# Residue replacements in a minibinder against methionine–tRNA ligase

The target is bacterial methionine–tRNA ligase.

Target sequence: MRPLRHGERNRRPNAVENENPEPQPDGAPEEKPEPKKVEKQQITIGKFMNVDLRVAVILVAEPVEGADKLLRLEVDLGEDEPRQIVAGIALAYTPEQLLGRRIIVVANLKPITLKGVESRGMLLAADLDGAPTLATFEGDVPPGTPVH

Starting binder: GIEKEFEKLEKNVKEGLDKGDVPDSSPAYQREAKNYIARLEKLKQRAIERGEDQDLINDIEYYKYLLSLLEPDPQ

The predicted pose of the binder on its target:
């Protein structure tokens, strides 16, 4: 039985070196010393279900003055009033791109204030090579719908 | 211990995050934010070495992330 070497099959990349590869730059080891790794512990489903994830629809998106990376959002979470959230996505998204967009929000995060603007939640985004990339839904899911 | 160091640092970091009338392009603000990030990183490494609770390590990472959102666009 041969050990797998990172799942490099077929052409997607395997491998070793991604296939065909021209020589990679002999990039000198480009990294700084890596910080020590911490593997997160497994959690129970009960602990995961304590996180209140919801569908939200972005109603307002505005820059935060004095903070190049921040947008102030007002989102519809199915509550009686829109909720304010501050998000670090301004370098990846313009306000116009965001209006009406469905996102995933952590609704029970303790509030925090950034640049004098209160944030009562946190949106979920992937970190794609240092750029936030929003998660969304394939359909017109109503705001406030639970996510799990 | 490390938890008490974090609680003290957390208070100062929260105050710095909240400074709404100081732009993130201010050189003094940038130095302060970078100082806190470095101190949080050192504290995280000590917490990992001592096997501290993952919740503490995750809280430290959260504040480093929030501070990084206040670094200006270098353009």
């Amino acid at each position: 039985m041969r050990p797998l070497r990172h799942g490099e099959r077929n052409r997607r990349p395997n491998a070793v070196e991604n296939e065909n590869p021209e020589p990679q730059p002999d990039g000198a080891p480009e990294e700084k010393p890596e910080p020590k790794k911490v593997e997160k512990q497994q959690i129970t489903i009960g602990k995961f279900m304590n996180v209140d994830l919801r569908v939200a629809v972005i109603l307002v998106a505005e820059p935060v003055e004095g903070a190049d990376k921040l947008l102030r959002l007002e989102v519809d979470l199915g509550e009686d009033e829109p909720r304010q959230i501050v998000a670090g996505i301004a370098l990846a998204y313009t306000p116009e791109q965001l209006l009406g967009r469905r996102i995933i929000v952590v609704a029970n995060l303790k509030p925090i204030t950034l640049k004098g603007v209160e944030s009562r939640g946190m949106l979920l985004a992937a970190d794609l090579d240092g750029a936030p990339t929003l998660a969304t839904f394939e359909g017109d899911v109503p705001p406030g719908t639970p996510v799990h | 211990g490390i938890e008490k160091e974090f609680e003290k640092l957390e208070k100062n970091v929260k105050e710095g995050l909240d400074k709404g009338d100081v732009p993130d392009s201010s050189p003094a603000y940038q130095r302060e934010a970078k100082n806190y990030i470095a101190r949080l990183e050192k504290l995280k490494q000590r917490a990992i070495e001592r096997g501290e609770d993952q919740d503490l390590i995750n809280d430290i990472e959260y504040y480093k992330y929030l501070l990084s959102l206040l670094e200006p666009d270098p353009q």

All structures and binding outcomes here are computed predictions, and none comes from an experiment.

## Step 1: L17K and K19W

With L17K and K19W, the binder scores far below the starting design, which remains the running best. Leu17, in helix 1, packs against target Leu114 and shares a backbone hydrogen bond with target Lys115. Lys17 holds neither contact, and as the binder shifts, its Asp18 lets go of target Thr113 and Gly116. In the adjoining loop, the backbone of Trp19 gains a hydrogen bond to target Lys115. Putting a charge in place of a hydrophobic contact is the likelier problem, although the replacements are not tested separately.

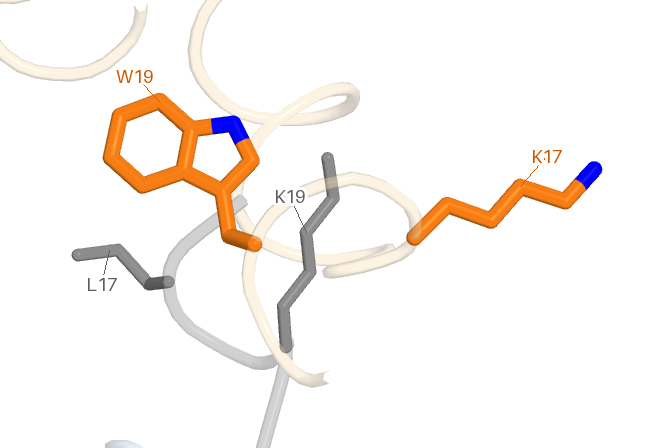
L17K and K19W, with the old binder laid onto the new pose, old side chains gray and new ones orange; target residues, blue in close-ups, are too distant to appear here. Only one of the repeated predictions is pictured each time, with dashes for its possible hydrogen bonds; only those that persist from model to model count as bonds in the text.

## Step 2: I57L and E71F

The pair I57L and E71F is predicted to be neutral and is not kept. In helix 3, Leu57 grazes target Val38, where Ile57 has no stable contact. Loop position 71 only brushes target Lys69 as either glutamate or phenylalanine. The binder moves, gaining a hydrogen bond at Lys19 but losing one at Asp73 and some packing at its Tyr29 and Leu70, changes that may offset each other.

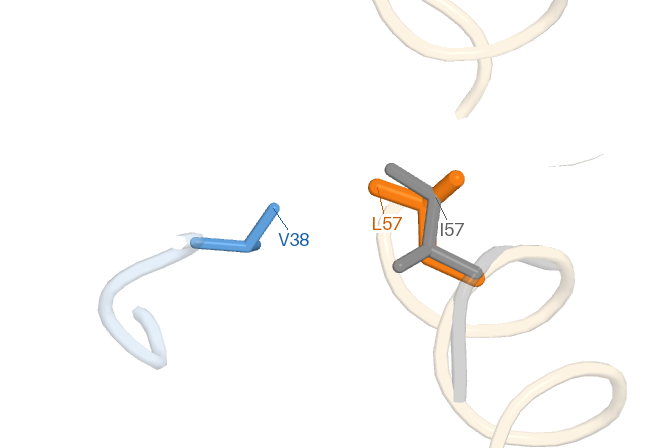
I57L beside target Val38.

## Step 3: D18A and D73H

Together, D18A and D73H are predicted to boost binding, and both enter the running best. At the end of helix 1, Ala18 gives up the aspartate's side-chain hydrogen bond to target Gly116, but retains the backbone pairing with it and the packing against target Thr113. In the binder's tail, Asp73 contacts target Asp68 and Leu91, whereas His73 rests on Leu91 alone. The pose shifts, and binder Tyr29 leaves target Lys115. Removing a carboxylate from beside target Asp68 may relieve repulsion, and alanine suits a helix, so either replacement could be responsible.

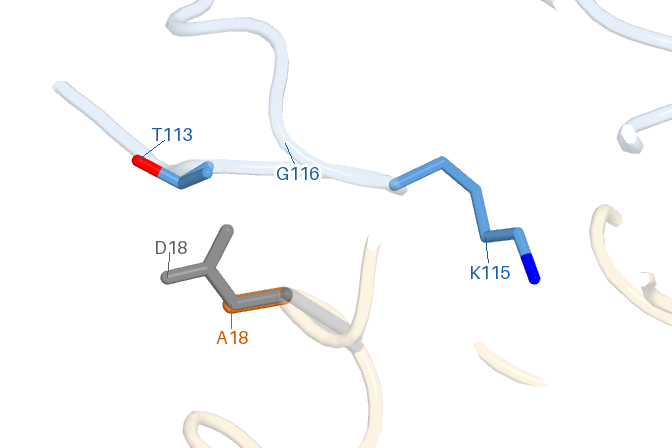
D18A with target Thr113, Lys115 and Gly116, the old binder overlaid on the new pose.

## Step 4: A18E and D59E

The variant carrying A18E and D59E scores below the running best and is set aside. Despite a shift in pose, Glu18 makes the same contacts as alanine with target Thr113 and Gly116. Position 59, in helix 3, has no lasting target contact with either acid. The contacts do not explain the decline.

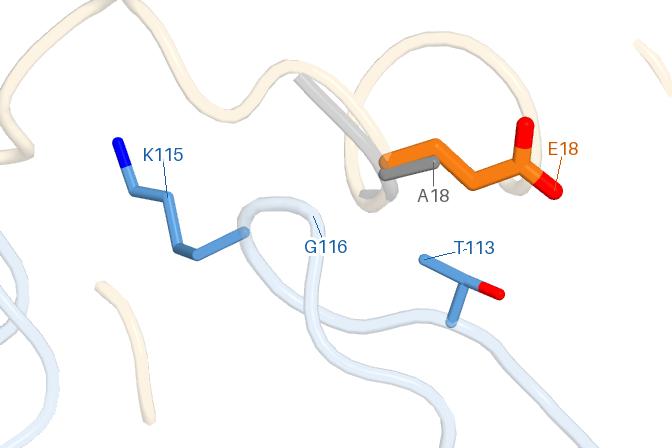
A18E alongside target Thr113, Lys115 and Gly116.

## Step 5: E41S and L69V

Combining E41S with L69V is predicted to be deleterious, so neither carries forward. Binder Leu69, in helix 3, lies against target Leu70 and Gly88. In the shifted pose, the shorter valine packs only against that leucine. Position 41, in helix 2, engages the target neither before nor after, which points to lost hydrophobic reach at position 69 as the probable cause.

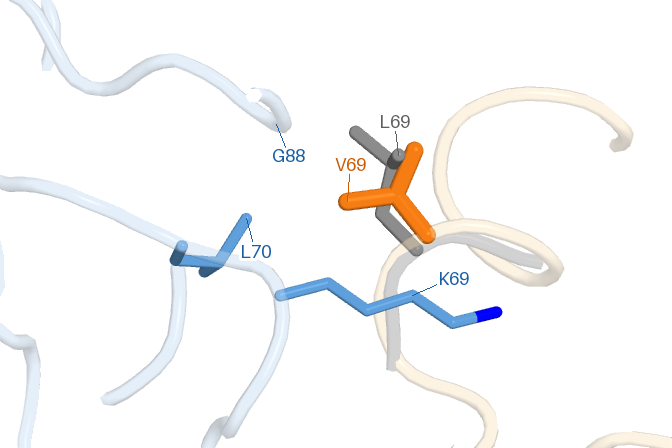
L69V with target Lys69, Leu70 and Gly88.

## Step 6: A18T and K19Q

A18T and K19Q are predicted to diminish binding sharply, and the running best stands. Thr18 preserves the contacts with target Thr113 and Gly116. Binder Lys19 lightly touches target Lys115 and Gly116, and Gln19 only the former. So small a difference does not account for so large a drop. Threonine's branched side chain may sit poorly in helix 1, or the positive charge at position 19 may matter.

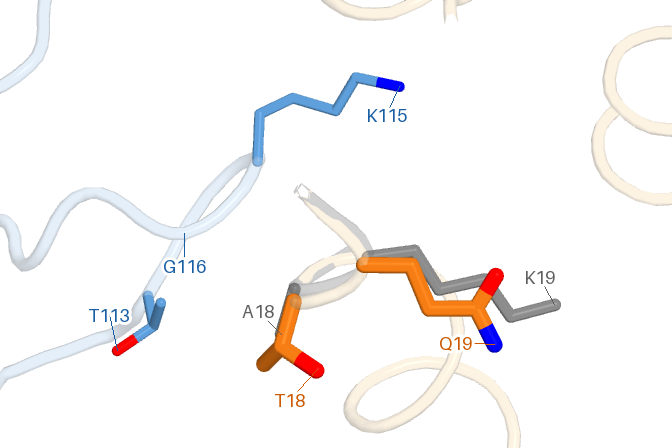
A18T and K19Q near target Thr113, Lys115 and Gly116.

## Step 7: K14D and Y62M

The design with K14D and Y62M scores far below the running best and is dropped. Position 14, in helix 1, has no stable target contact in either form. In helix 3, Met62 loses the tyrosine's glancing contact with target Leu109 and Ile112.

Larger changes appear elsewhere as the binder moves. Its Tyr29 regains target Lys115, but Leu17 parts from target Leu114 and Lys115, and Ala18 from target Thr113. The replacements may therefore act indirectly, by displacing the end of helix 1.

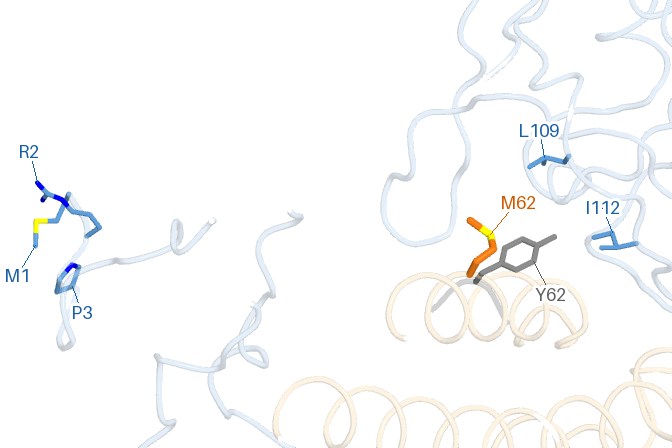
Y62M with target residues including Leu109 and Ile112.

## Step 8: L17V and I48Y

L17V with I48Y is predicted to be strongly deleterious, leaving the running best unchanged. Val17 still packs against target Leu114 and pairs with the backbone of target Lys115. In helix 2, Tyr48 meets target Val38, as isoleucine does. The pose shifts, but the partners are the same and offer no clear explanation. Valine's shorter reach and lower helix propensity, or tyrosine's bulk, could worsen the fit.

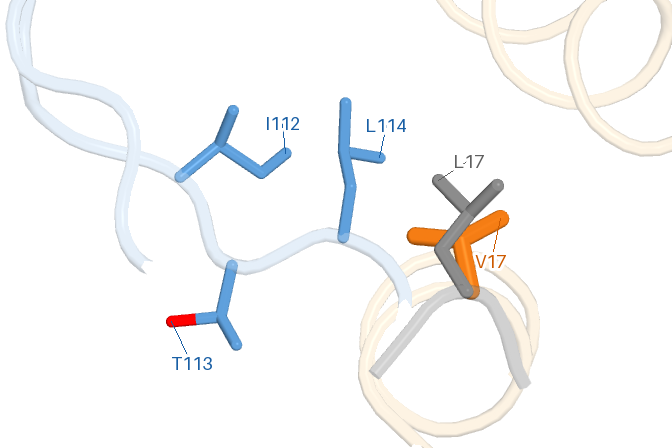
L17V beside target Ile112, Thr113 and Leu114.

## Step 9: D59Q and E71R

Introducing D59Q and E71R is predicted to diminish binding, and both are discarded. Gln59, like the aspartate, has no persistent partner on the target. As the binder shifts, Arg71 forms a backbone hydrogen bond to target Lys69, which Glu71 only skims. A positive side chain near that lysine might cost more than the bond provides, though the contacts show no such repulsion directly.

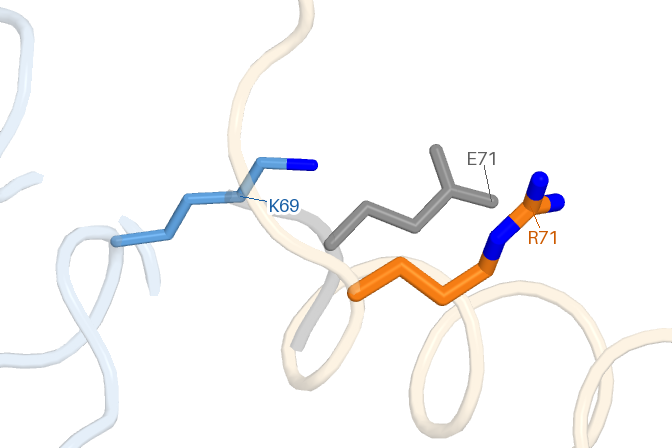
E71R next to target Lys69.

## Step 10: G16V and K19R

With G16V and K19R, the design scores above the running best and takes its place. Neither glycine nor valine at position 16 of helix 1 holds on to the target. Arg19 makes a backbone hydrogen bond to target Lys115, where the lysine it replaces has only faint contact.

In the new pose, binder Asp24 exchanges an unfavorable approach to target Asp68 for a salt bridge with target Lys115. Binder Tyr29 also packs against that lysine, and His73 against target Asp68. This broader reseating may underlie the gain. The new hydrogen bond alone is no guarantee, since Trp19 also makes it in step 1.

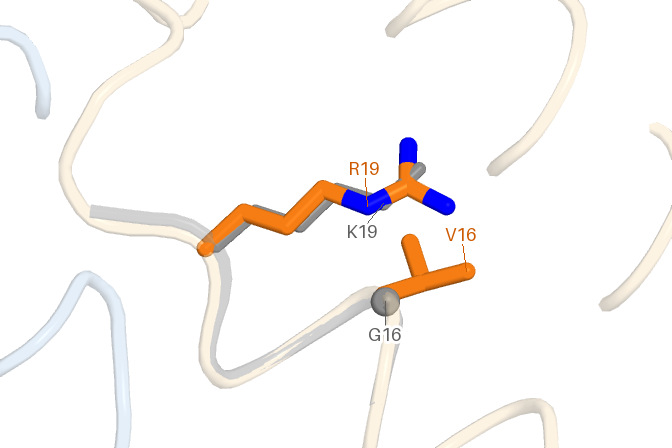
K19R and G16V, with no target residue near enough to be drawn.

## Step 11: A33V and P72L

A33V and P72L leave predicted binding about the same and are not adopted. Position 33, in helix 2, stays without a firm contact. In the tail, Pro72 grazes target Asp68, and Leu72 grazes target Lys69 as well. With the shift in pose, binder Glu71 trades its salt bridge to that lysine for a backbone hydrogen bond, Tyr29 loses its packing and His73 its hydrogen bond. These contacts appear able to rearrange at little net cost.

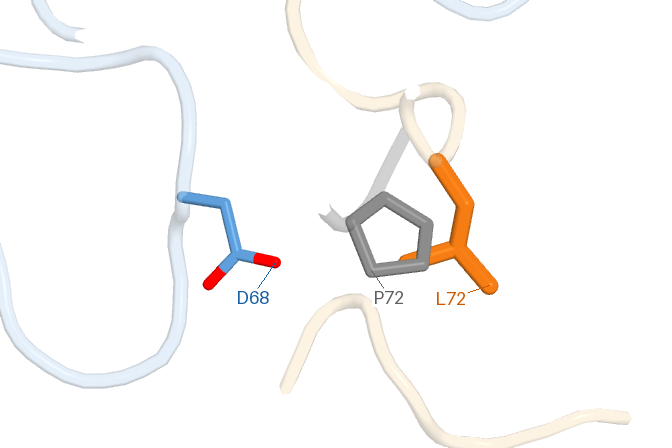
P72L beside target Asp68.

## Step 12: E15K and D53P

The E15K and D53P variant scores roughly level with the running best, which is retained. Position 15 lies in helix 1 and position 53 in the loop before helix 3, and neither has a steady target partner before or after. Binder Ile48 loses its packing against target Val38, suggesting that this contact contributes little.

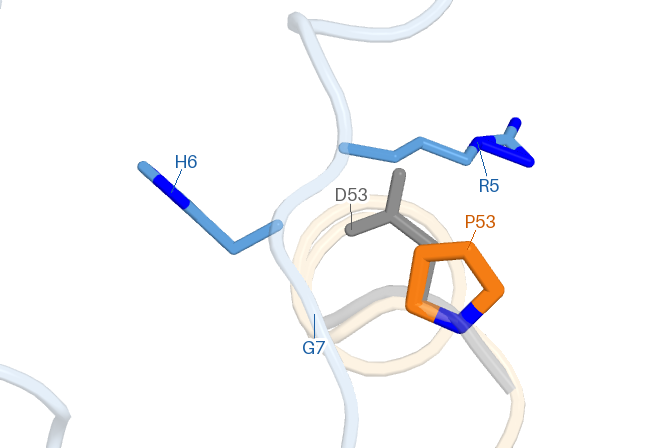
D53P with target Arg5, His6 and Gly7, the old binder superimposed on the new pose.

## Step 13: I48V and L69A

I48V together with L69A is predicted to diminish binding, so the pair is left behind. Val48 no longer reaches target Val38. Ala69 merely brushes target Lys69 and Leu70, in place of leucine's packing against target Leu70 and Gly88. The binder shifts and loses its Asp24 and Glu71 salt bridges and its Tyr29 packing, while Asp24 again nears target Asp68. Read with steps 5 and 12, this implicates the shortening at position 69 more than that at position 48.

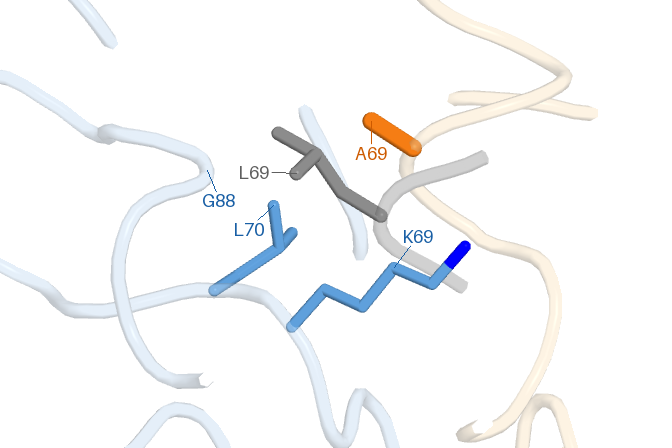
L69A with target Lys69, Leu70 and Gly88.

## Step 14: E49A and H73P

E49A and H73P are predicted to be neutral, and the running best holds. Position 49, in helix 2, makes no lasting contact either way. Pro73 keeps the packing against target Asp68 and Leu91 but lacks histidine's backbone hydrogen bond, while binder Glu71 gains one to target Lys69. Binder Ile48 leaves target Val38, and Asp24 loses its salt bridge and its packing against target Gly66 as it approaches target Asp68. Histidine itself thus seems unnecessary at position 73.

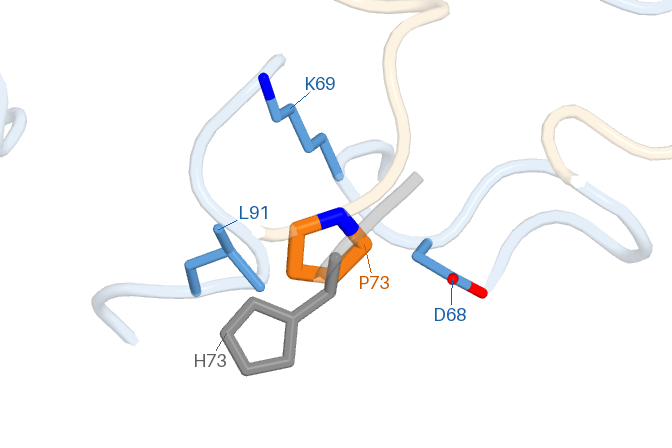
H73P among target Asp68, Lys69 and Leu91.

## Step 15: L17K and E71Q

Pairing L17K with E71Q gives a design that scores far below the running best and is not kept. As in step 1, Lys17 loses hold of target Leu114 and Lys115. Uncharged Gln71 gives up the salt bridge with target Lys69. The displaced binder gains packing between Leu66 and target Ile112, but sheds contacts at Arg19, Asp24 and Tyr29. Two large drops with different companion replacements make L17K the likely main cause.

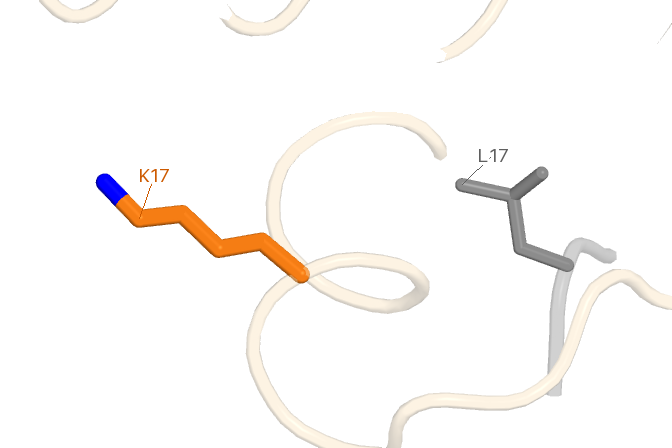
L17K, with the old binder laid onto the new pose and no target residue close enough to show.

## Step 16: D55S and N58S

The replacements D55S and N58S make little difference to predicted binding and are not carried forward. In helix 3, the serines remove Asp55's salt bridge with target Lys47 and Asn58's light touch on target Lys40. Binder Gln54 now packs against the latter, while Asp24 loses its salt bridge and some packing and nears target Asp68. Neither salt bridge appears essential, perhaps because water competes well for surface charges.

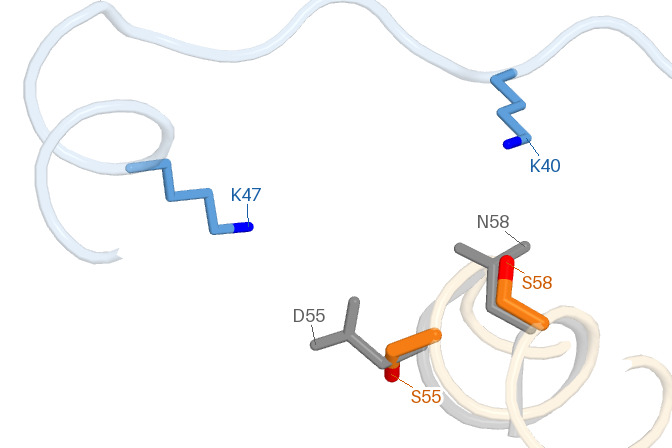
D55S and N58S with target Lys40 and Lys47.

## The final design

The overall best is the design from step 10, which carries G16V, D18A, K19R and D73H and scores far above the start.

Final binder: GIEKEFEKLEKNVKEVLARGDVPDSSPAYQREAKNYIARLEKLKQRAIERGEDQDLINDIEYYKYLLSLLEPHPQ

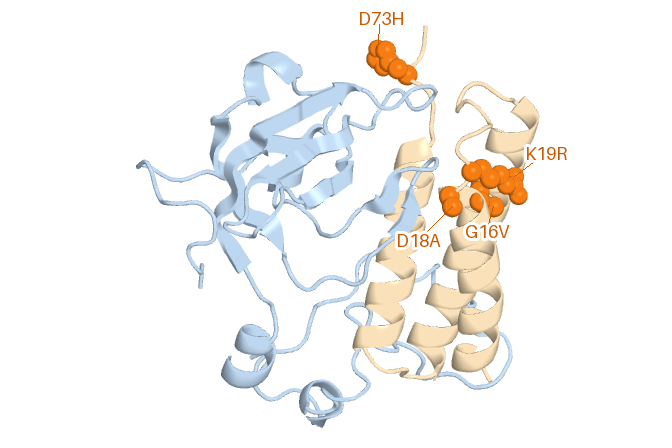
The final complex, with the target pale blue, the binder pale orange and the side chains that differ from the start as orange spheres.

## What this target wants from a binder

The predictions favor a binder that holds two patches, both engaged in the confidently modelled final interface. At the first, target Thr113 to Gly116, binder positions 17 and 18 combine packing with backbone pairing. Leucine is favored at 17 and small, helix-friendly alanine at 18. Arg19, introduced together with Val16, joins binder Val22, Asp24, Tyr29 and Leu70 around target Lys115.

At the second, target Gly66 to Leu70 with Gly88 and Leu91, the predictions favor a hydrophobic side chain with leucine's reach at binder position 69. Position 73 accepts histidine or proline, either of which packs there without setting a negative charge beside target Asp68. Individual salt bridges and the contact with target Val38 seem more dispensable.

The predictions argue most consistently against lysine at binder position 17 and shorter side chains at 69. Valine at 17, glutamate or threonine at 18, arginine at 71 and changes that pull helix 1 off the target also look unfavorable, though each was seen only in a paired replacement.